# Editing an antibody Fv against a YbgC/YbaW thioester hydrolase

The target was a bacterial acyl-CoA thioester hydrolase of the YbgC/YbaW family, and the binder was an antibody Fv.

Target sequence: MLEMQIQPRFQETDALGHINNTVPAVWFESARDPLFRIFSPDLDVHNWHLIIAGYTVQFKRELFYGQSVTIKTGVRRIGSSSFTIWQEAWQQGELAVTGETTLIHFDYRARQSIPLSETHREGLRAWLIES

Starting design: VH: EVQLVESGGGLIQPGGSLRLSCAASGLTLSLYNMSWVRQAPGKGLEWVSVILYGDRTFYADSVKGRFTISRDNSKNTLYLQMNSLRAEDTAVYYCARMDHQIDSWGQGTLVTVSS VL: DIQMTQSPSSLSASVGDRVTITCQASQDILDDLNWYQQKPGKAPKLLIYDATNLKTGVPSRFSGSGSGTDFTFTISSLQPEDIATYYCQQDSYLPLTFGQGTRLEIK

The two are predicted to dock like this:
């Protein structure tokens, strides 16, 4: 899996003294960039062919300011026009948050899904997680 | 109406100890992140310490190991125990509530450390 | 530690003038910057949070802008009651750090 180190910001601490529950979704979004470069090497928003169909976030443990968080990112499933990204947030060796995101390869002009190319499939397959 | 009232300031010799108190009204203090901020006479603001909901604590390096932030839920009171006081600790000490930002301040209590 | 450098350290302006104070962080703090007003003999008061957001009840002549390392605080038309010292403060990382302050006076 891809790994990214995050230092939580103190400002991300909520009134309950832990990292706000909305924050891991933002970290997960940033951590998807290496997979998105398979489709758009320069991440050009004006030539973008991916759309998010949905995502889930599951909270296992609280996250705290003062210790780094490791975001792990991989591909869970490759469909014909879609793929699913799996992500984990770890702090001090403990799994804290999991996320799953479904992306669709999409033609914005025609407003419809389009098949993943073999180049896309090859790039995603390099990060495929085996259960 | 939220009020924060500091007390316990005064004149102390270097090496001495003081405990500052901050009595809260209009809020249940234990439900909030709370901070101490100080201001030397004629100088700027300096953050000292924070206690988070759930009682995790953090300190400025200049006071770490000498100062202890705490609270007593039964008295709705925040404390700052100051040990091994130095001349550079001379300041007005503010008690403050944090809800992401420092949004409510007491009027402060003066601590003077002088030989 | 993140150092916050305010400029100028003091200024004088006339009622009705546009006043600008700058604040520079020693590293990227995104928009995690707050502005406080402190009148003589009083505790500080939060005016602006997250670089640009006006706290409820604060007059609209106050504004903030910037992101990253460079931030600006503006009073669009100075009023007599705006005489105070103004502080920027970052909350990206502990220790929380303040600028050295800008003392504002009326000419």
């Amino acid at each position: 899996m891809l790994e990214m180190q995050i230092q939580p910001r103190f400002q991300e601490t909520d009134a309950l003294g832990h990292i706000n529950n909305t924050v891991p979704a933002v970290w997960f979004e940033s951590a998807r960039d290496p997979l998105f470069r398979i489709f758009s090497p320069d991440l050009d928003v004006h030539n973008w062919h991916l759309i998010i169909a949905g995502y889930t976030v599951q909270f296992k443990r609280e996250l705290f300011y003062g210790q780094s968080v490791t975001i792990k990112t991989g591909v869970r499933r490759i469909g014909s026009s879609s793929f699913t990204i799996w992500q984990e947030a770890w702090q001090q060796g403990e799994l804290a948050v999991t996320g799953e995101t479904t992306l669709i390869h999409f033609d914005y002009r025609a407003r419809q899904s389009i098949p993943l190319s073999e180049t896309h499939r090859e790039g995603l397959r390099a990060w495929l997680i085996e259960s | 109406e939220v009020q924060l009232v500091e007390s316990g300031g005064g004149l102390i010799q270097p090496g001495g100890s003081l405990r500052l108190s901050c009595a809260a009204s209009g809020l249940t203090l234990s439900l909030y992140n709370m901070s101490w901020v100080r201001q030397a006479p004629g100088k700027g603001l300096e953050w000292v310490s924070v206690i988070l909901y759930g009682d995790r604590t953090f300190y400025a390096d200049s006071v770490k190991g000498r100062f202890t932030i705490s609270r007593d839920n039964s008295k709705n009171t925040l404390y700052l125990q100051m040990n091994s006081l130095r001349a550079e600790d001379t300041a007005v000490y503010y008690c403050a509530r944090m809800d992401h930002q420092i949004d409510s301040w007491g009027q402060g209590t003066l601590v003077t450390v002088s030989s | 530690d993140i150092q916050m450098t305010q400029s100028p350290s003091s200024l004088s302006a006339s009622v009705g003038d546009r006043v600008t104070i700058t604040c520079q962080a020693s590293q990227d703090i995104l928009d995690d910057l707050n502005w406080y007003q402190q009148k003589p003999g009083k505790a500080p008061k939060l005016l602006i949070y997250d670089a640009t957001n006006l706290k409820t009840g604060v007059p609209s002549r106050f504004s903030g802008s910037g992101s990253g390392t460079d931030f600006t605080f503006t009073i669009s038309s100075l009023q007599p009651e705006d005489i105070a010292t103004y502080y920027c403060q970052q909350d990206s990382y502990l220790p929380l750090t303040f600028g050295q302050g800008t003392r504002l006076e009326i000419k």

The site consisted of two stretches of the target, Gln7 to His18 and Phe64 to Gly66, all in loops except for helical Phe10 and Gln11. Binder residues carry HC (heavy chain) or LC (light chain), and residues without either label belong to the target. Numbering is sequential along each chain. All structures and binding outcomes here were predicted by computation, and none came from an assay.

## 1. HC N33F, HC Y53S and LC L94V

The first mutant combined HC N33F, HC Y53S and LC L94V, and predicted binding was improved over the starting design. HC Asn33, in CDR-H1, had hydrogen-bonded to the backbone of Asp14. Phenylalanine gave up that bond but lay against Phe10, Thr13, Ala15 and Gly17. In CDR-H2, HC Ser53 kept the tyrosine's contact with Leu16 and added hydrogen bonds to the backbone of Ala15 and Gly17. LC Val94, in CDR-L3, met Phe10 and Tyr65 much as leucine had.

A broad ring and a small hydroxyl plausibly suited this loop, although no edit was tested separately. All three were carried forward as the running best.

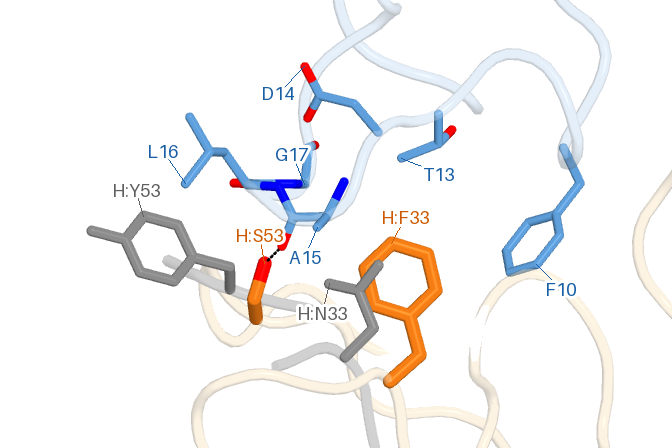
HC N33F and HC Y53S beside target Phe10 and Thr13 to Gly17, with old side chains gray, new ones orange and target residues blue. Throughout, dashed lines are the polar contacts of just the one model drawn; only those that persist from model to model count as bonds in the text.

## 2. HC F33Y, HC H100T and LC L96Y

Together, HC F33Y, HC H100T and LC L96Y were predicted to diminish binding sharply. In the running best, HC Phe33 and LC Leu96 both touched Phe10, while the backbone of HC His100, in CDR-H3, bonded to Gln11. The mutant could not be placed reliably on the target, so its contacts were unknown. Crowding around Phe10 was one possible cause, and the edits were dropped.

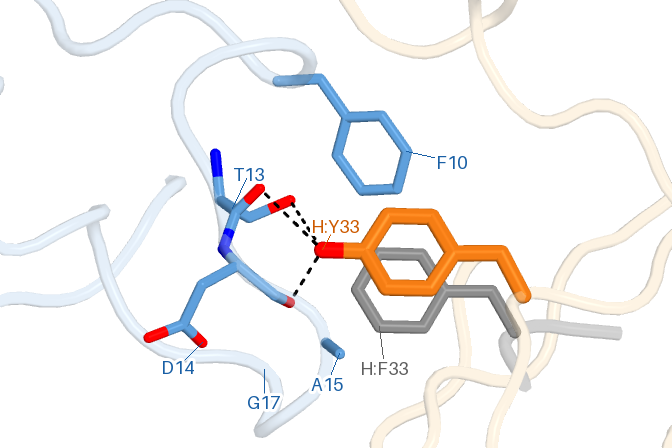
HC F33Y with target Phe10, Thr13, Asp14, Ala15 and Gly17.

## 3. HC Q101H

With HC Q101H, predicted binding was essentially unchanged. The CDR-H3 glutamine had only grazed Gln11, and histidine found no lasting contact. The position seemed to contribute little with either residue, and glutamine stayed.

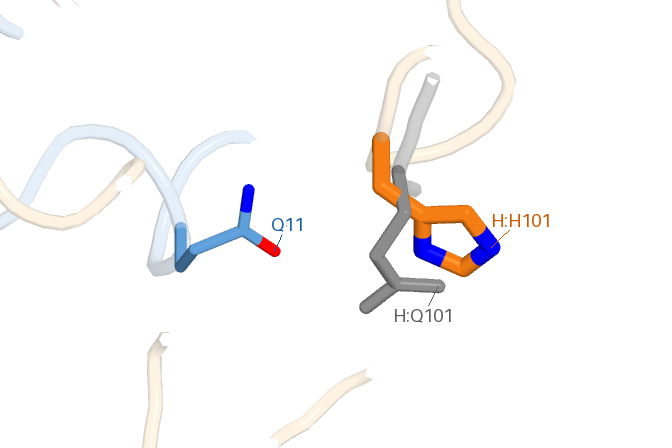
HC Q101H with target Gln11.

## 4. HC F58L, LC L30I and LC Y93E

This mutant carried HC F58L, LC L30I and LC Y93E, and its predicted binding was greatly reduced. HC Phe58 had rested against Tyr65, while LC Leu30 and LC Tyr93 both lay against Arg9. No trustworthy structure of the new complex emerged. Glutamate might look like a natural partner for Arg9, but removing two aromatic rings may have cost more than any charge pairing could repay. None of the edits was kept.

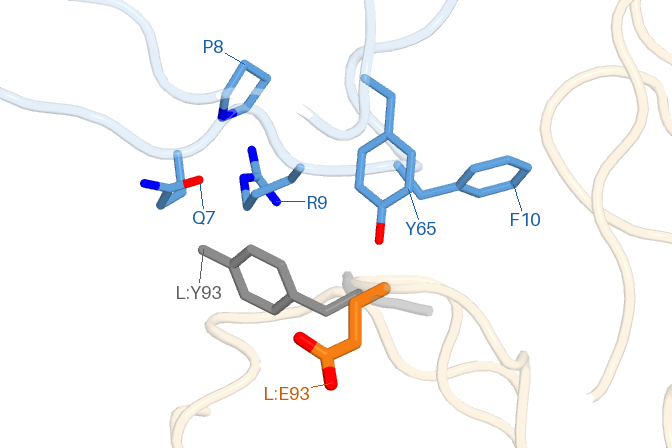
LC Y93E with target Gln7 to Phe10 and Tyr65.

## 5. HC R56L

On its own, HC R56L was predicted to diminish binding. The CDR-H2 arginine had leaned on Phe64 and hydrogen-bonded to the backbone of Tyr65. Leucine did neither and merely brushed Gly17. Arginine's long chain and hydrogen-bonding tip probably both mattered here, and it was retained.

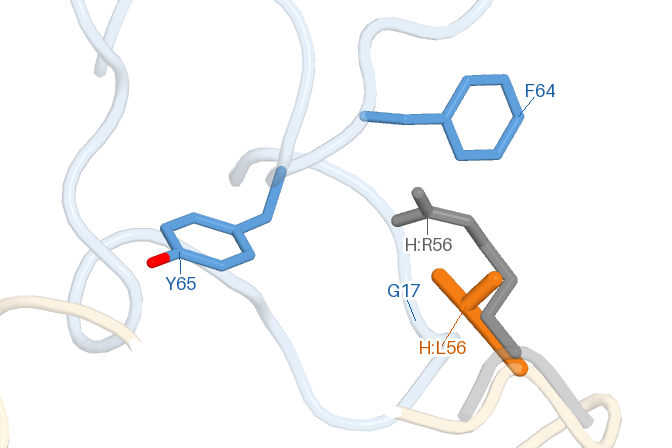
HC R56L with target Gly17, Phe64 and Tyr65.

## 6. HC G54D, HC R56K and LC D91L

Combining HC G54D, HC R56K and LC D91L reduced predicted binding. HC Gly54 had skimmed Leu16, and aspartate made similarly faint contact with Gly17 and Phe64. HC Lys56 kept the positive charge but lost the bond to Tyr65 and scarcely reached Phe64.

In CDR-L3, LC Leu91 replaced aspartate's side-chain bond and packing at Gln11 with a bond between backbones. Other contacts around Gln11 shifted, and HC Met98 left Phe10. Losing the arginine's contacts echoed mutant 5, though the blame could not be assigned to one edit. The running best stood.

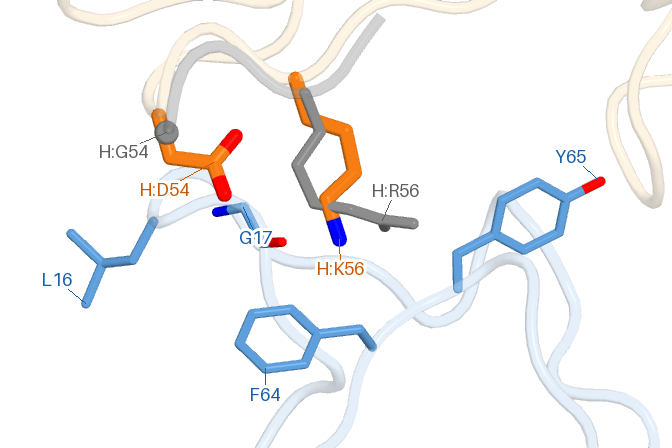
HC R56K and HC G54D with target Leu16, Gly17, Phe64 and Tyr65.

## 7. HC F33L, LC D91E and LC L96Y

After HC F33L, LC D91E and LC L96Y, predicted binding was reduced by a wide margin. The original residues had covered Phe10, Gln11 and the adjoining loop, but the mutant's placement was too uncertain to interpret. LC L96Y had now appeared in two large losses, which suggested that tyrosine was too bulky beside Phe10. It was never tested alone, and this set was also discarded.

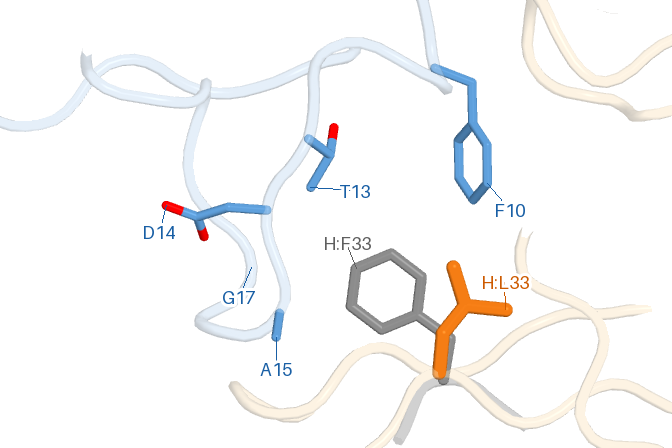
HC F33L laid onto the earlier design's pose, with target Phe10, Thr13, Asp14, Ala15 and Gly17.

## 8. HC L52F, HC S53K and LC D91S

HC L52F, HC S53K and LC D91S left predicted binding about the same. HC Phe52 kept leucine's contact with Phe10 and also reached Tyr65. HC Lys53 still touched Leu16 but lost serine's bonds to the loop backbone. LC Ser91 bonded to Gln11 through both side chain and backbone, without aspartate's packing.

Elsewhere, Phe10 gained HC His100 as a neighbor but lost HC Val50 and LC Val94. Gains and losses may have canceled, and the edits were not adopted.

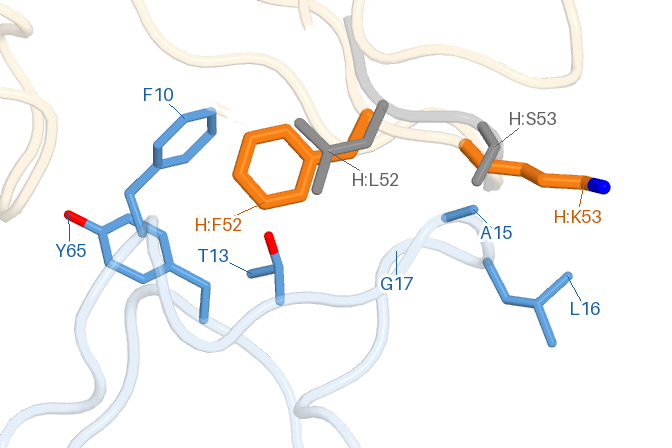
HC L52F and HC S53K with target Phe10, Ala15 to Gly17 and Tyr65.

## 9. HC F33V, HC V50L and LC D32E

The set HC F33V, HC V50L and LC D32E was predicted to diminish binding severely. HC Phe33 and HC Val50 had both pressed against Phe10, and LC Asp32 had formed a salt bridge with Arg9. With no dependable model of the complex, the cause remained open. Each edit preserved hydrophobicity or charge while altering size, so shape likely mattered. All three were abandoned.

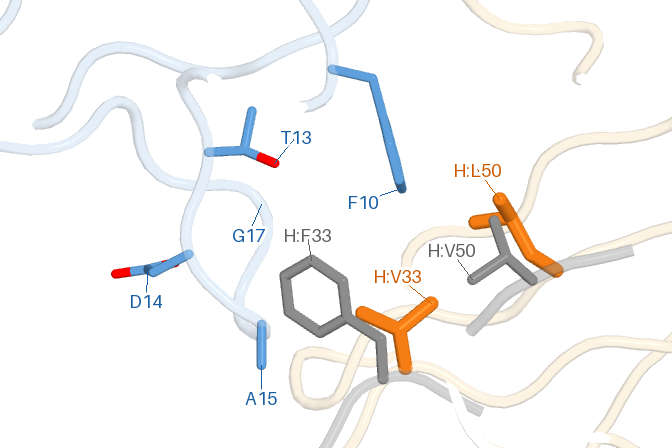
HC F33V and HC V50L with target Phe10, Thr13 to Ala15 and Gly17.

## 10. LC Y93L

The single edit LC Y93L reduced predicted binding. The CDR-L3 tyrosine had lain against Arg9, whereas leucine touched Tyr65 instead. An aromatic face can interact favorably with arginine's flat, charged end, which may explain why the exchange did not pay. Tyrosine remained.

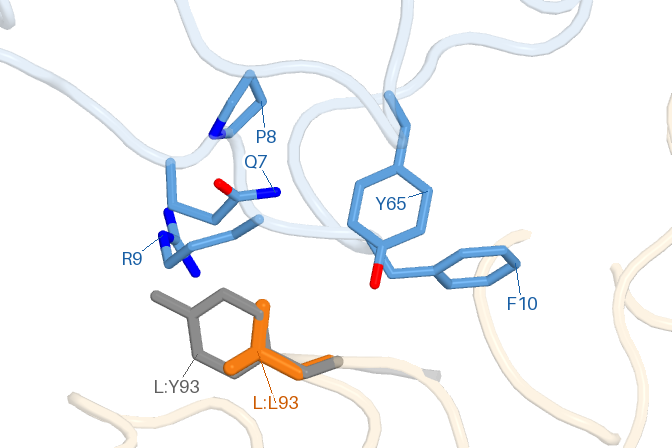
LC Y93L with target Gln7 to Phe10 and Tyr65.

## 11. HC F33Y

When HC F33Y was tried alone, predicted binding was effectively unchanged. Tyrosine kept the packing against Phe10, Thr13 and Gly17, lost Ala15, and added hydrogen bonds to Thr13 and the Asp14 backbone. Those bonds may only have repaid the cost of taking the hydroxyl out of water. The large loss in mutant 2 therefore probably involved its other edits. Phenylalanine was kept.

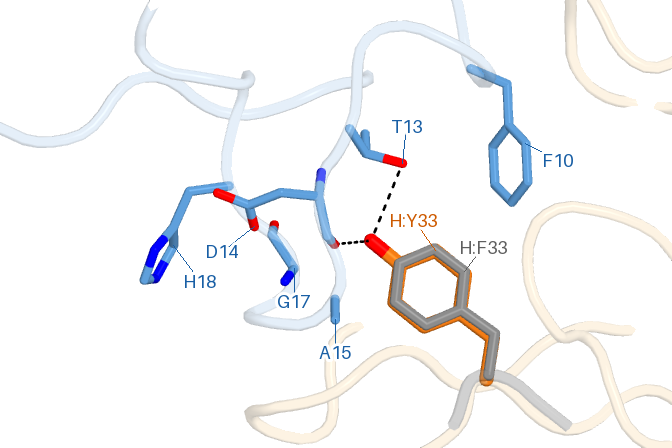
HC F33Y with target Phe10, Thr13 to Ala15, Gly17 and His18.

## 12. LC L30I

LC L30I made no appreciable difference to predicted binding. Both isomers sat against Arg9 from CDR-L1, so the branching seemed unimportant. This shifted suspicion in mutant 4 toward the two aromatic replacements. Leucine stayed in place.

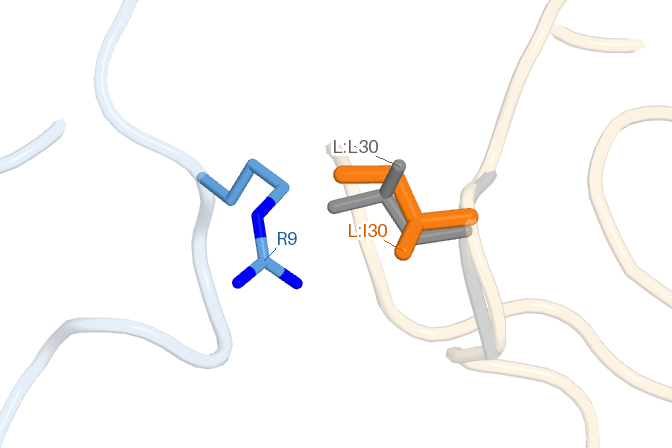
LC L30I with target Arg9.

## 13. HC G54N

HC G54N was predicted to boost binding. Where glycine had hardly met Leu16, asparagine settled against Gly17 and hydrogen-bonded to its backbone, although HC Met98 lost contact with Phe10. Having no side chain, Gly17 offered an accessible backbone. An amide can donate a hydrogen bond where a charged carboxylate cannot, perhaps explaining why aspartate made so little contact in mutant 6. The edit joined the running best.

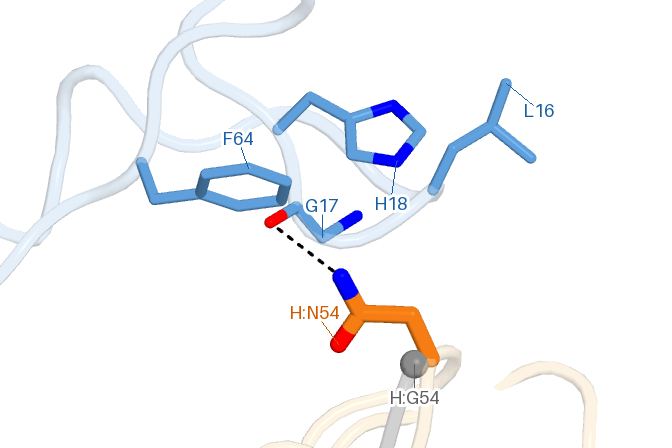
HC G54N with target Leu16, Gly17, His18 and Phe64.

## 14. LC D32K

Reversing a CDR-L1 charge with LC D32K reduced predicted binding. Lysine still touched Gln11, but aspartate's salt bridge to Arg9 was gone. Gln11 also lost its contacts with HC His100 and LC Asp91, and a new bond from LC Tyr93 to Arg9 apparently did not compensate. Placing a positive charge near Arg9 was probably unfavorable too, and the edit was dropped.

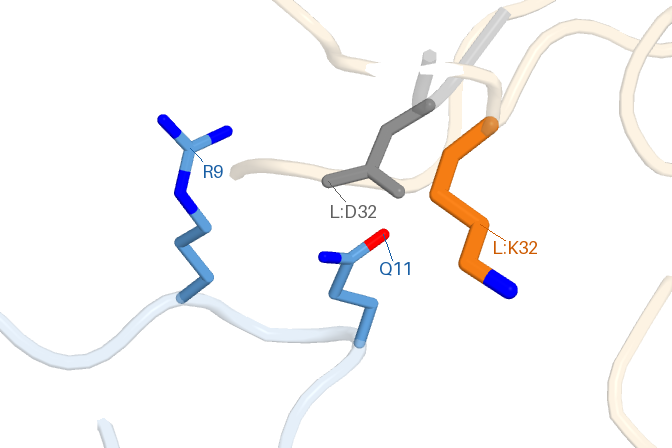
LC D32K with target Arg9 and Gln11.

## 15. HC H100R, LC V94T and LC L96H

With HC H100R, LC V94T and LC L96H, predicted binding was improved. HC Arg100 kept the backbone bond that histidine had made to Gln11, while its side chain bonded to Gln11's side chain and to the backbone of Gln11 and Thr13. LC Thr94, similar in shape to valine, preserved the earlier contacts and added a hydrogen bond to Tyr65.

LC His96 met Phe10 as leucine had, and HC Met98 returned to that ring. Adding polar bonds without sacrificing packing was a plausible explanation, but the individual contributions were not separated. All three edits were kept.

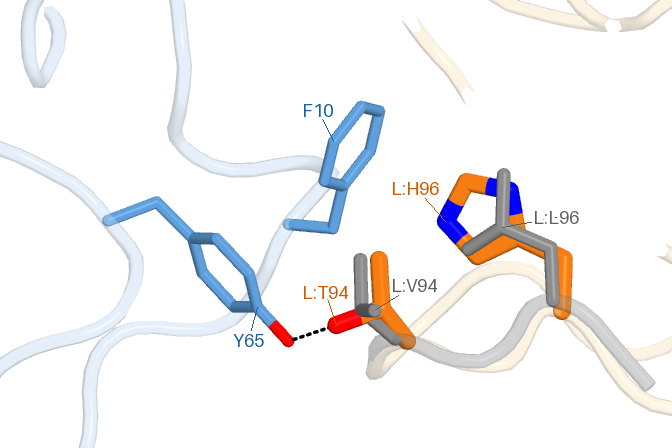
LC V94T and LC L96H with target Phe10 and Tyr65.

## The final design

Mutant 15 was the overall best, with predicted binding greatly improved over the start. It carried HC N33F, HC Y53S, HC G54N, HC H100R, LC L94T (by way of valine) and LC L96H.

Final sequence: VH: EVQLVESGGGLIQPGGSLRLSCAASGLTLSLYFMSWVRQAPGKGLEWVSVILSNDRTFYADSVKGRFTISRDNSKNTLYLQMNSLRAEDTAVYYCARMDRQIDSWGQGTLVTVSS VL: DIQMTQSPSSLSASVGDRVTITCQASQDILDDLNWYQQKPGKAPKLLIYDATNLKTGVPSRFSGSGSGTDFTFTISSLQPEDIATYYCQQDSYTPHTFGQGTRLEIK

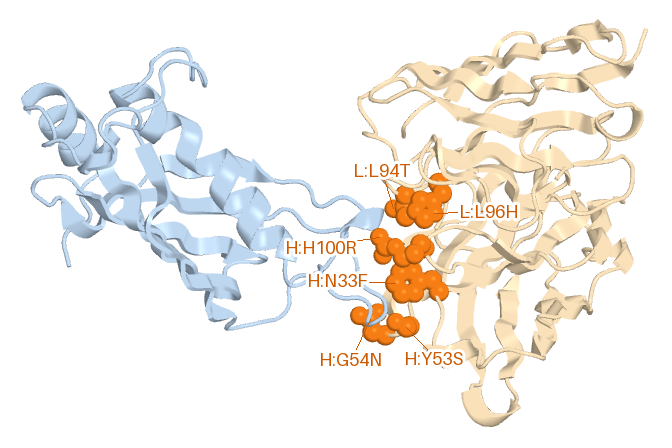
The whole final complex, with the target pale blue, the binder pale orange and side chains that differ from the start as orange spheres.

## What this target wanted from a binder

The predictions favored close packing around Phe10, supplied by HC Phe33, HC Val50, HC Leu52, HC Met98, LC Thr94 and LC His96. Either phenylalanine or tyrosine served at HC 33. Along Gln11 to Gly17, they favored side chains able to bond to the target's backbone: HC Ser53, HC Asn54 and HC Arg100. Of these, only the asparagine's benefit was shown in isolation.

Arg9 was best matched by an acidic LC Asp32 and an aromatic LC Tyr93, with leucine or isoleucine at LC 30. The Phe64 and Tyr65 patch was best served by HC Arg56, with HC Phe58 and LC Thr94 alongside.

The predictions argued against leucine at HC 56 or LC 93, and against lysine at LC 32. Smaller aliphatic residues at HC 33 or HC 58, lysine at HC 56 and tyrosine at LC 96 also looked risky, although they were seen only in combination with other edits.